Tuning a minibinder against an OmpR/PhoB-type domain

The starting design is a 63-residue minibinder that lays two helices and their connecting loop against an OmpR/PhoB-type domain-containing protein.

Target sequence: MARIRAVARRPSAMVTPSLRLGHLEFDFESLQAQVEGQPLPLPRRQVLVLQALAMRQGRTVTRSALEAAVYGFDDEIQSNALDAHISKLRKALQQAGAGVEIHVIRGVGYLLAEA

Starting design: PPETAEEFIARITRRGERAAREFLRLSPGPASEAQERLALWVFLKRALAEAAPEWRRRFPGLQ

Backbone model:
């Protein structure tokens, strides 16, 4: 595993691979979400949605890009499965007081921004 | 001939790189260099983590 981890080592120019937006902090290394320092537990599919949106924070991520980021090549994708994950993630962020919003850009995709 | 450990790592690395490029291609608008490096790293880590059980099975004497 050391040789594999060496290949995936975090680039030195990226000292802290995290997003801080509103009260939300998302750590790209651990995949942990926190709101005001408190862990926000999320199911795996919701974590992957948040990761994808966070990588392009402030920019629209298309539905196709989210599907590619959330589901592997071999995963079966039901037509409404992604929408359910996004809806649950939005609710979890709102209930936690994260101070962020997932905007629906009709006909294009989704965008994570400070509320 | 069977895949070497080095060939395995190269294959998984290419898989992660392709996933990062596809994510960026499917996202509208230009990506900054920082966003490109982040995506490359995120998808490479994911690909290597997903490959770890196979690595342990096929190359048990390596770390």
């Amino acid at each position: 595993m050391a040789r594999i981890r060496a290949v995936a080592r975090r680039p030195s120019a990226m000292v802290t691979p995290s997003l801080r937006l509103g009260h939300l902090e998302f750590d790209f290394e651990s995949l942990q979400a926190q709101v005001e320092g408190q862990p926000l537990p999320l199911p795996r599919r919701q974590v992957l949605v948040l990761q994808a949106l966070a990588m392009r924070q402030g920019r629209t991520v298309t539905r196709s890009a989210l599907e590619a980021a959330v589901y592997g090549f071999d995963d079966e994708i039901q037509s409404n499965a992604l929408d359910a994950h996004i809806s649950k993630l939005r609710k979890a962020l709102q209930q936690a007081g994260a101070g962020v919003e997932i905007h629906v850009i009709r006909g294009v995709g989704y965008l994570l921004a400070e509320a | 001939p069977p895949e070497t450990a080095e060939e395995f790592i190269a294959r998984i690395t290419r898989r992660g790189e392709r996933a990062a490029r596809e994510f960026l291609r499917l996202s509208p608008g230009p990506a900054s260099e920082a966003q490109e490096r982040l995506a490359l790293w995120v998808f490479l880590k994911r690909a290597l983590a997903e490959a770890a059980p196979e690595w342990r099975r096929r190359f048990p004497g390596l770390q």

From the binder's first helix, Phe23 reaches into a largely nonpolar patch around target Met55, and the loop's backbone hydrogen-bonds to target Arg56. The second helix runs past target Phe28 and along the target's N-terminal helix. All structures and outcomes here come from a structural model, so they are plausible predictions that no experiment has checked. Each mutant carries one or more swaps in the incumbent, the best binder so far, and is compared with it.

Binder Leu26 rests on target Ser64 and Ala65, with a backbone hydrogen bond to Thr62. What does L26Y do? Predicted affinity is lower. Tyr26 keeps the bond and the Ala65 contact but leaves Ser64, suggesting that a rigid ring fits this helix end poorly.

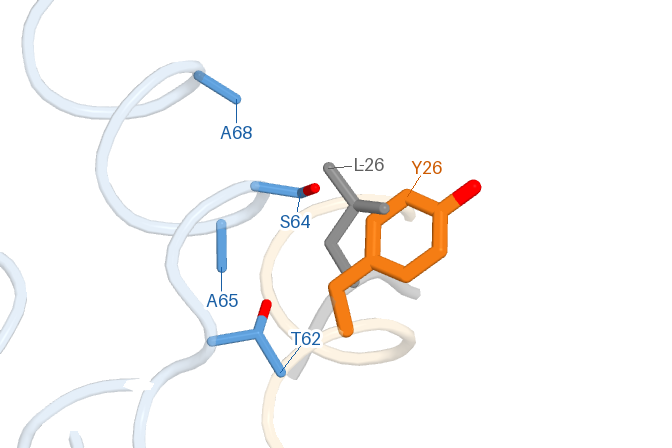
L26Y beside target Thr62, Ser64 and Ala65, with the old side chain gray, the new one orange and target residues blue. Dashes in these pictures mark polar contacts in a single prediction; a bond that most other predictions lack is treated as absent in the text.

Binder Leu24 and Ala31 graze target Arg56, while Leu38, on the second helix, lies against target Met14, Phe28 and Met55. How do L24E, A31D and L38K fare together? They are predicted to destabilize the complex severely. The mutant has no reliable placement, so its contacts cannot be read. Burying a charge at position 38 is a plausible cause, though no swap is isolated.

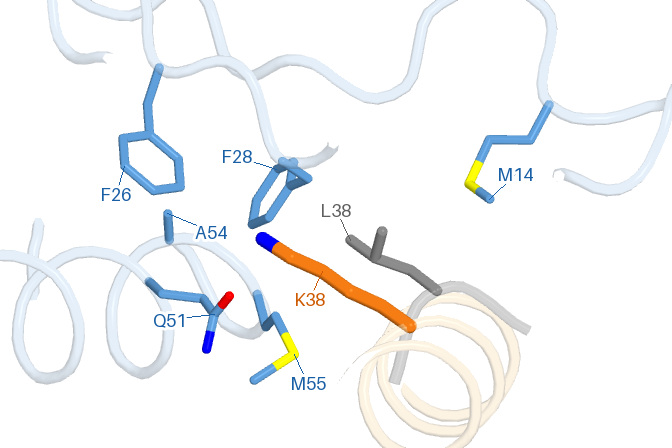
L38K, overlaid on the incumbent's pose, near target Met14, Phe28 and Met55.

Binder Phe23 touches target Ala52, Met55, Arg56, Val61, Ala65 and Ala69. What follows from F23H? The swap is predicted to be highly damaging. His23 hydrogen-bonds to the Ala65 backbone but loses Arg56, Val61 and Ala69. A smaller, polar ring probably cannot fill this greasy patch.

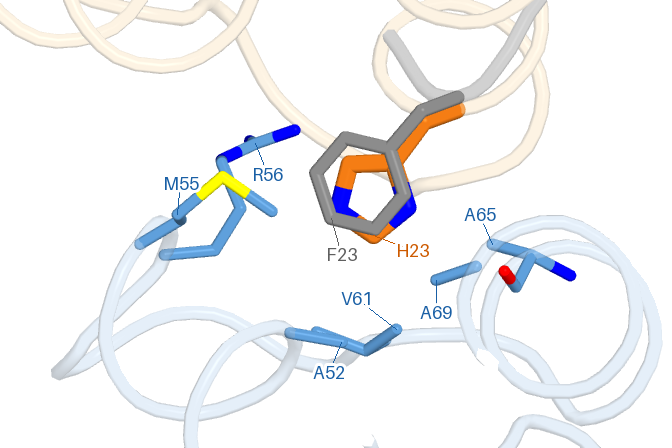
F23H among target Ala52, Met55, Arg56, Val61, Ala65 and Ala69.

On the binder's second helix, Leu48 meets target Ile4, Val7 and Ala8. How does L48F compare? Predicted affinity is about the same, and the incumbent stays. Phe48 keeps Ile4 and Val7 but not Ala8, while binder Ala19 gains target Phe73. This nonpolar helix face seems to accept a ring without rewarding it.

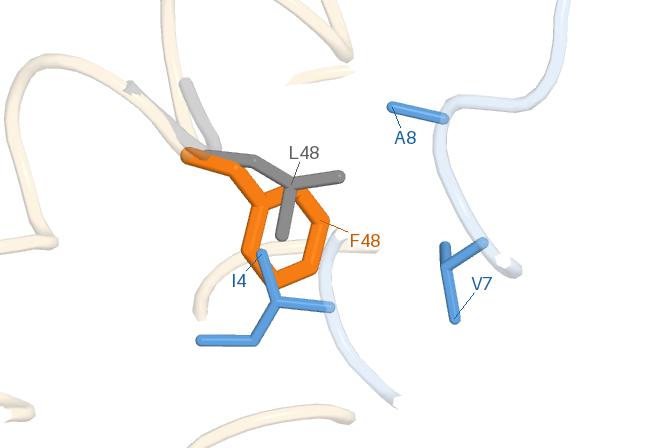
L48F beside target Ile4, Val7 and Ala8.

Back in the patch around target Met55, what about F23L, paired with E50Q, where binder Glu50 only brushes target Arg44? Predicted affinity is far lower. Leu23 retains only target Met55, although Gln50 and other binder residues gain contact with target Phe73. Given the histidine result, losing the phenyl ring is the likelier cause.

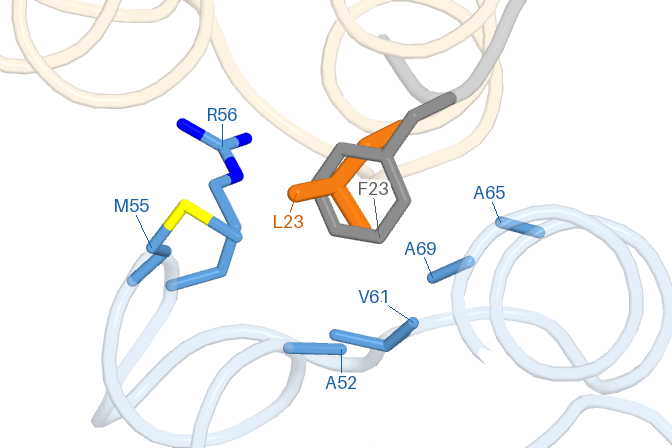
F23L among target Ala52, Met55, Val61 and Ala69.

Binder Arg46, on the second helix, hydrogen-bonds to the backbone of target Ala69 but sits near the like charge of target Arg44. What happens with R46H plus L24M, at the fringe of target Arg56? The pair is predicted to be tolerated, with no gain, and is not kept. His46 hydrogen-bonds to target Gln51, and Met24 settles against Arg56. Easing the repulsion may just offset the loss of arginine's bond.

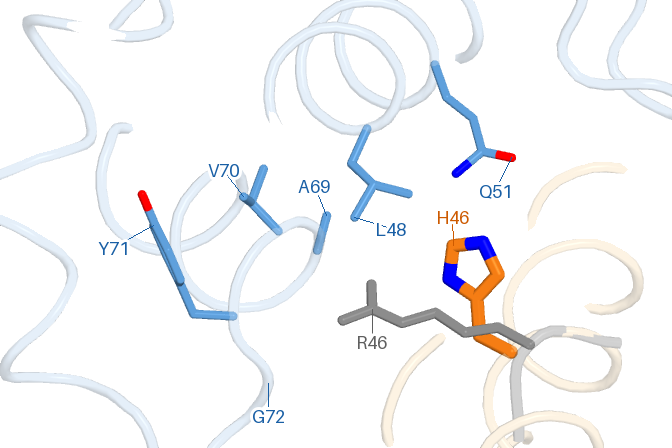
R46H near target Leu48, Gln51 and Ala69.

In the binder's loop, Pro28 lies against target Thr60 and Thr62, and its backbone bonds to Arg56. What is the effect of P28G? Predicted affinity hardly moves, so the starting design remains the incumbent. Gly28 keeps the Arg56 bond and adds a backbone-to-backbone bond with Thr60, but the side-chain packing is gone. The gain and loss may cancel.

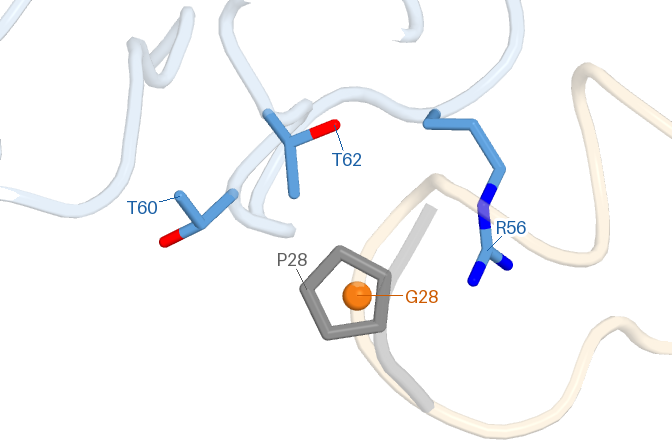
P28G beside target Arg56, Thr60 and Thr62.

What if the same proline on target Thr60 and Thr62 undergoes P28L instead? This swap is predicted to stabilize the complex, and the mutant becomes the incumbent. Leu28 bonds to both Arg56 and Thr60 through its backbone while still covering the two threonines, and binder Arg15 gains target Phe73. Proline has no backbone NH to donate and glycine has no side chain to bury, so leucine probably benefits from having both.

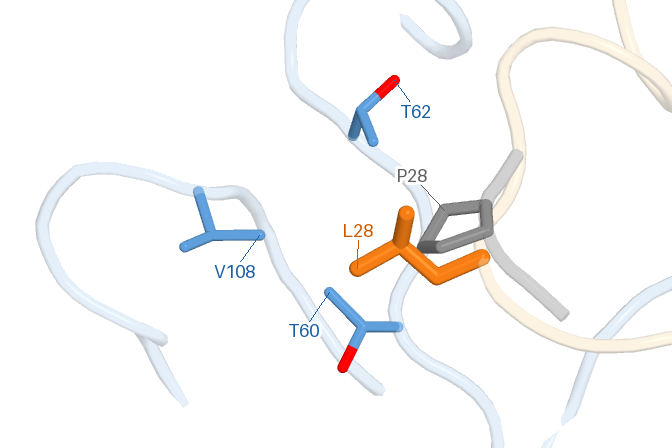
P28L near target Thr60, Thr62 and Val108.

Binder Leu26 still rests on target Ser64 and Ala65. How does L26R fare? It is predicted to be neutral and is set aside. Arg26 preserves those contacts and the backbone bond to target Thr62. Its flexible stem can presumably stand in for leucine while the charge stays in water.

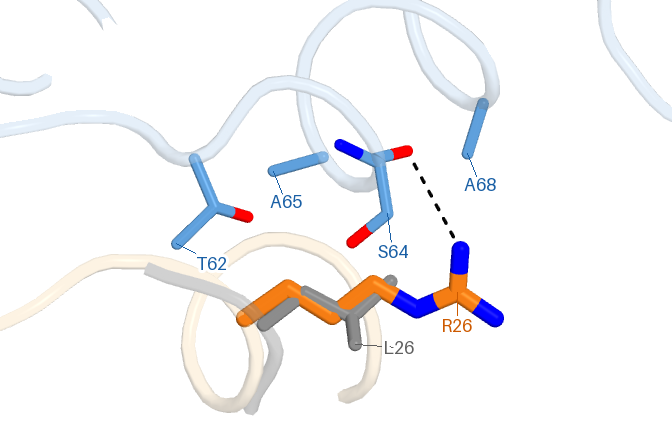
L26R beside target Thr62, Ser64 and Ala65.

L26G removes that side chain from target Ser64 and Ala65, while A39V enlarges a second-helix residue that just reaches target Met55. What is their joint effect? Predicted affinity is higher, and both swaps enter the incumbent. Gly26 adds a backbone-to-backbone bond with target Thr62, and Val39 presses on Met55, although a few contacts elsewhere lapse, including a salt bridge from binder Glu50 to target Arg44. Glycine's freedom may improve backbone pairing and valine may fill a nonpolar gap, but their shares cannot be separated.

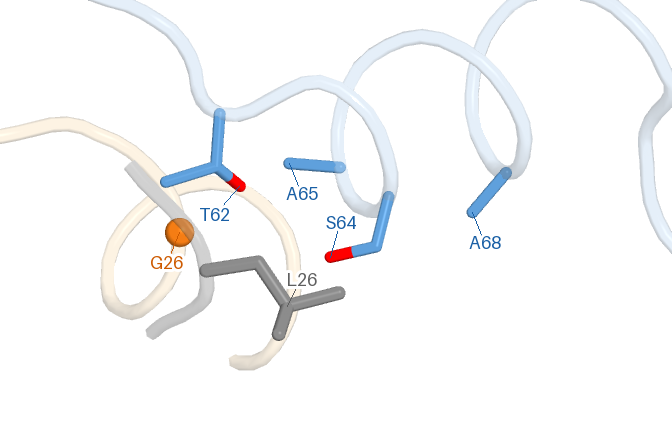
L26G beside target Thr62, Ser64 and Ala65.

Binder Phe43, on the second helix, now touches only target Ala69. What does F43V change? The swap is predicted to be tolerated, leaving the incumbent in place. Val43 makes no lasting contact with the target, while binder Ser27 and Leu38 pick up contacts. The ring apparently contributes little here, or those gains cover its loss.

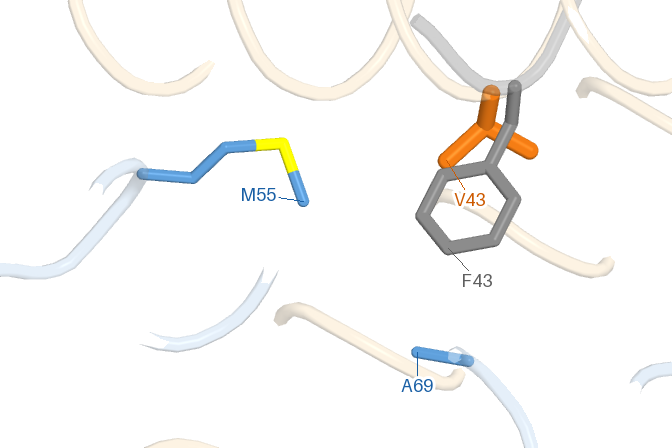
F43V near target Met55 and Ala69.

Binder Leu38 lies on target Phe28 and Met55, binder Arg46 bonds to the target Ala69 backbone, and binder Leu48 meets target Ile4 and Ala8. What comes of L38Q, R46L and L48I? The combination is predicted to be severely damaging. The model cannot place this mutant with confidence, so no contacts explain the result. A polar residue at position 38 is again a suspect, but either companion swap could contribute.

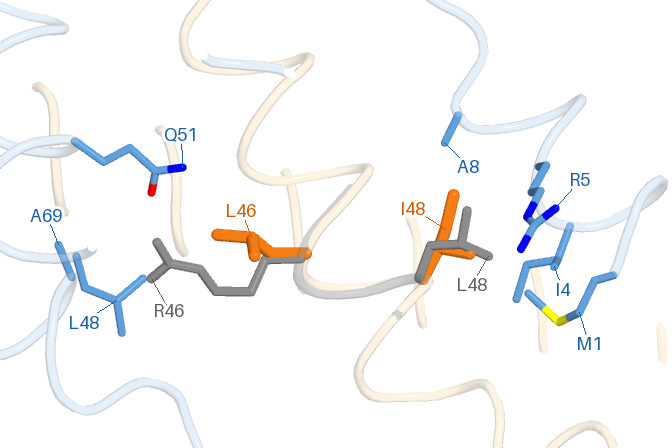
R46L and L48I, overlaid on the incumbent's pose, near target Ile4, Ala8, Gln51 and Ala69.

From the binder's second helix, Lys45 hydrogen-bonds to the backbone of target Glu29. How does K45H do alongside L48W, over target Ile4 and Ala8? Predicted affinity is essentially unchanged, and neither swap is kept. His45 only skims Glu29, and Trp48 lies on target Ile4 and Val7. Position 48 again seems to accommodate bulk, and the lysine's bond looks dispensable.

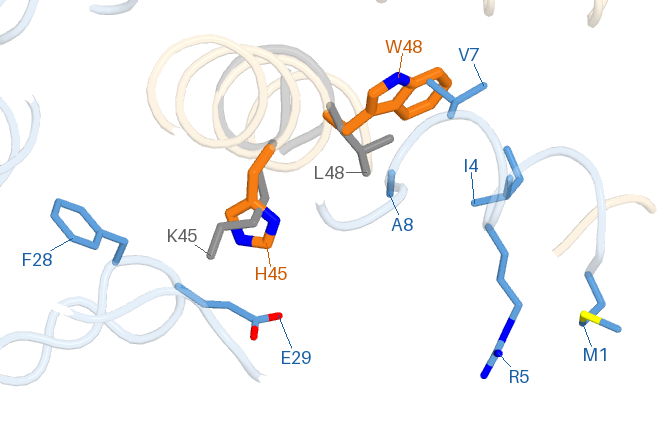
L48W and K45H near target Ile4, Val7, Ala8 and Glu29.

Binder Ala19, on the first helix, touches target Phe73. On the second, Trp41 spreads over target Arg10, Met14, Pro17, Phe28 and Glu29, and Phe43 meets target Ala69. What do A19I, W41F and F43M do together? They are predicted to be advantageous, and all three are carried forward. Ile19 covers target Gly72 and Phe73, Met43 reaches Phe73 as well as Ala69, and binder Arg15 bonds to the Phe73 backbone. Phe41 shifts onto target Ala8 through Pro11 while keeping Glu29. Enclosing the Phe73 ring in nonpolar side chains is a reasonable explanation, though no single swap can take the credit.

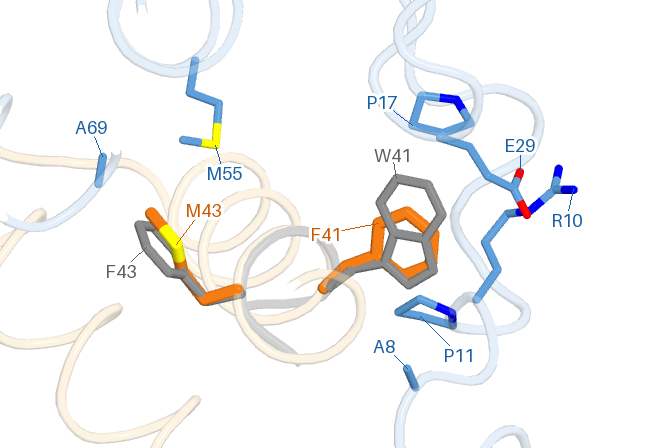
W41F and F43M near target Ala8, Arg10, Pro11, Glu29 and Ala69.

Binder Gly26 pairs with the backbone of target Thr62, and binder Leu38 sits among target Met14, Phe28 and Met55. What about G26Q with L38Y? Predicted affinity falls steeply. Gln26 touches target Ser64 and Ala65 but gives up the backbone pairing. Tyr38 leaves Met55 and bonds to the backbone of target Pro17, while binder Val39 loses Met55 and binder Val42 loses Phe28. The larger ring may wedge the helix away from the patch, and the lost pairing may add to the cost.

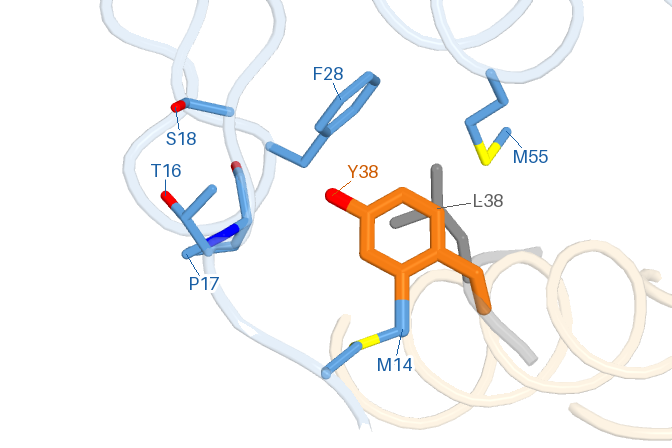
L38Y among target Met14, Pro17, Phe28 and Met55.

Binder Val42 nestles against target Phe28, Gln51 and Met55. Binder Arg37 grazes target Met14, and Leu62, in the binder's tail, brushes target Met1 and Arg3. How do R37M, V42T and L62I fare? They are predicted to destabilize the complex greatly. Thr42 loses Phe28, neither Met37 nor Ile62 holds a contact, and binder Leu38 slips off Met14. Threonine is shaped like valine, so a hydroxyl in a nonpolar site is a likely culprit, although it is not tested alone.

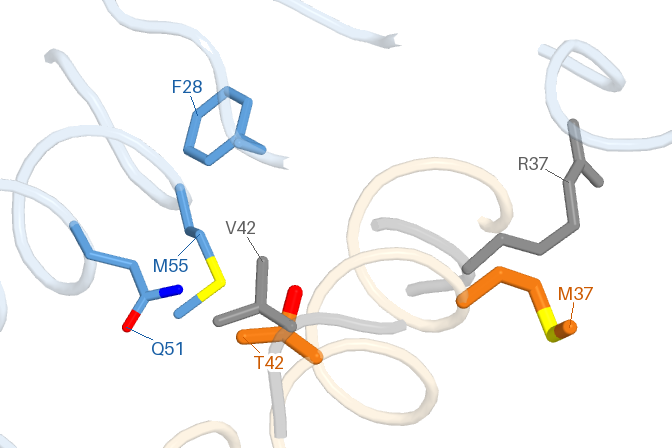
V42T and R37M with target Phe28, Gln51 and Met55.

The best design overall carries A19I, L26G, P28L, A39V, W41F and F43M. Its predicted affinity is far higher than the starting design's, and its interface is modelled with confidence.

Final design: PPETAEEFIARITRRGERIAREFLRGSLGPASEAQERLVLFVMLKRALAEAAPEWRRRFPGLQ

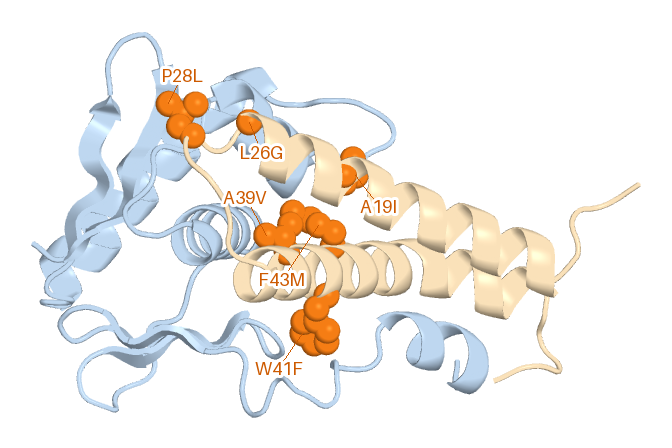
The final complex, with the target pale blue, the binder pale orange and side chains that differ from the start as orange spheres.

The predictions favor a closely fitted nonpolar core around target Met55 and Phe28, built from binder Phe23, Leu38, Val39 and Val42. Beside it, they favor backbone hydrogen bonds to target Arg56, Thr60 and Thr62, with glycine at binder position 26 and, at 28, a residue such as leucine that offers both an NH and a side chain to pack. Binder Ile19 and Met43 around target Phe73, together with binder Phe41, are favored as a set. Binder position 48 accepts several large nonpolar side chains, and 43 and 45 also allow some variety.

The predictions argue against replacing the binder's phenyl ring at 23 or putting tyrosine at 26. On the weaker evidence of combined swaps, they also argue against charged, polar or bulky residues at 38 and a polar one at 42.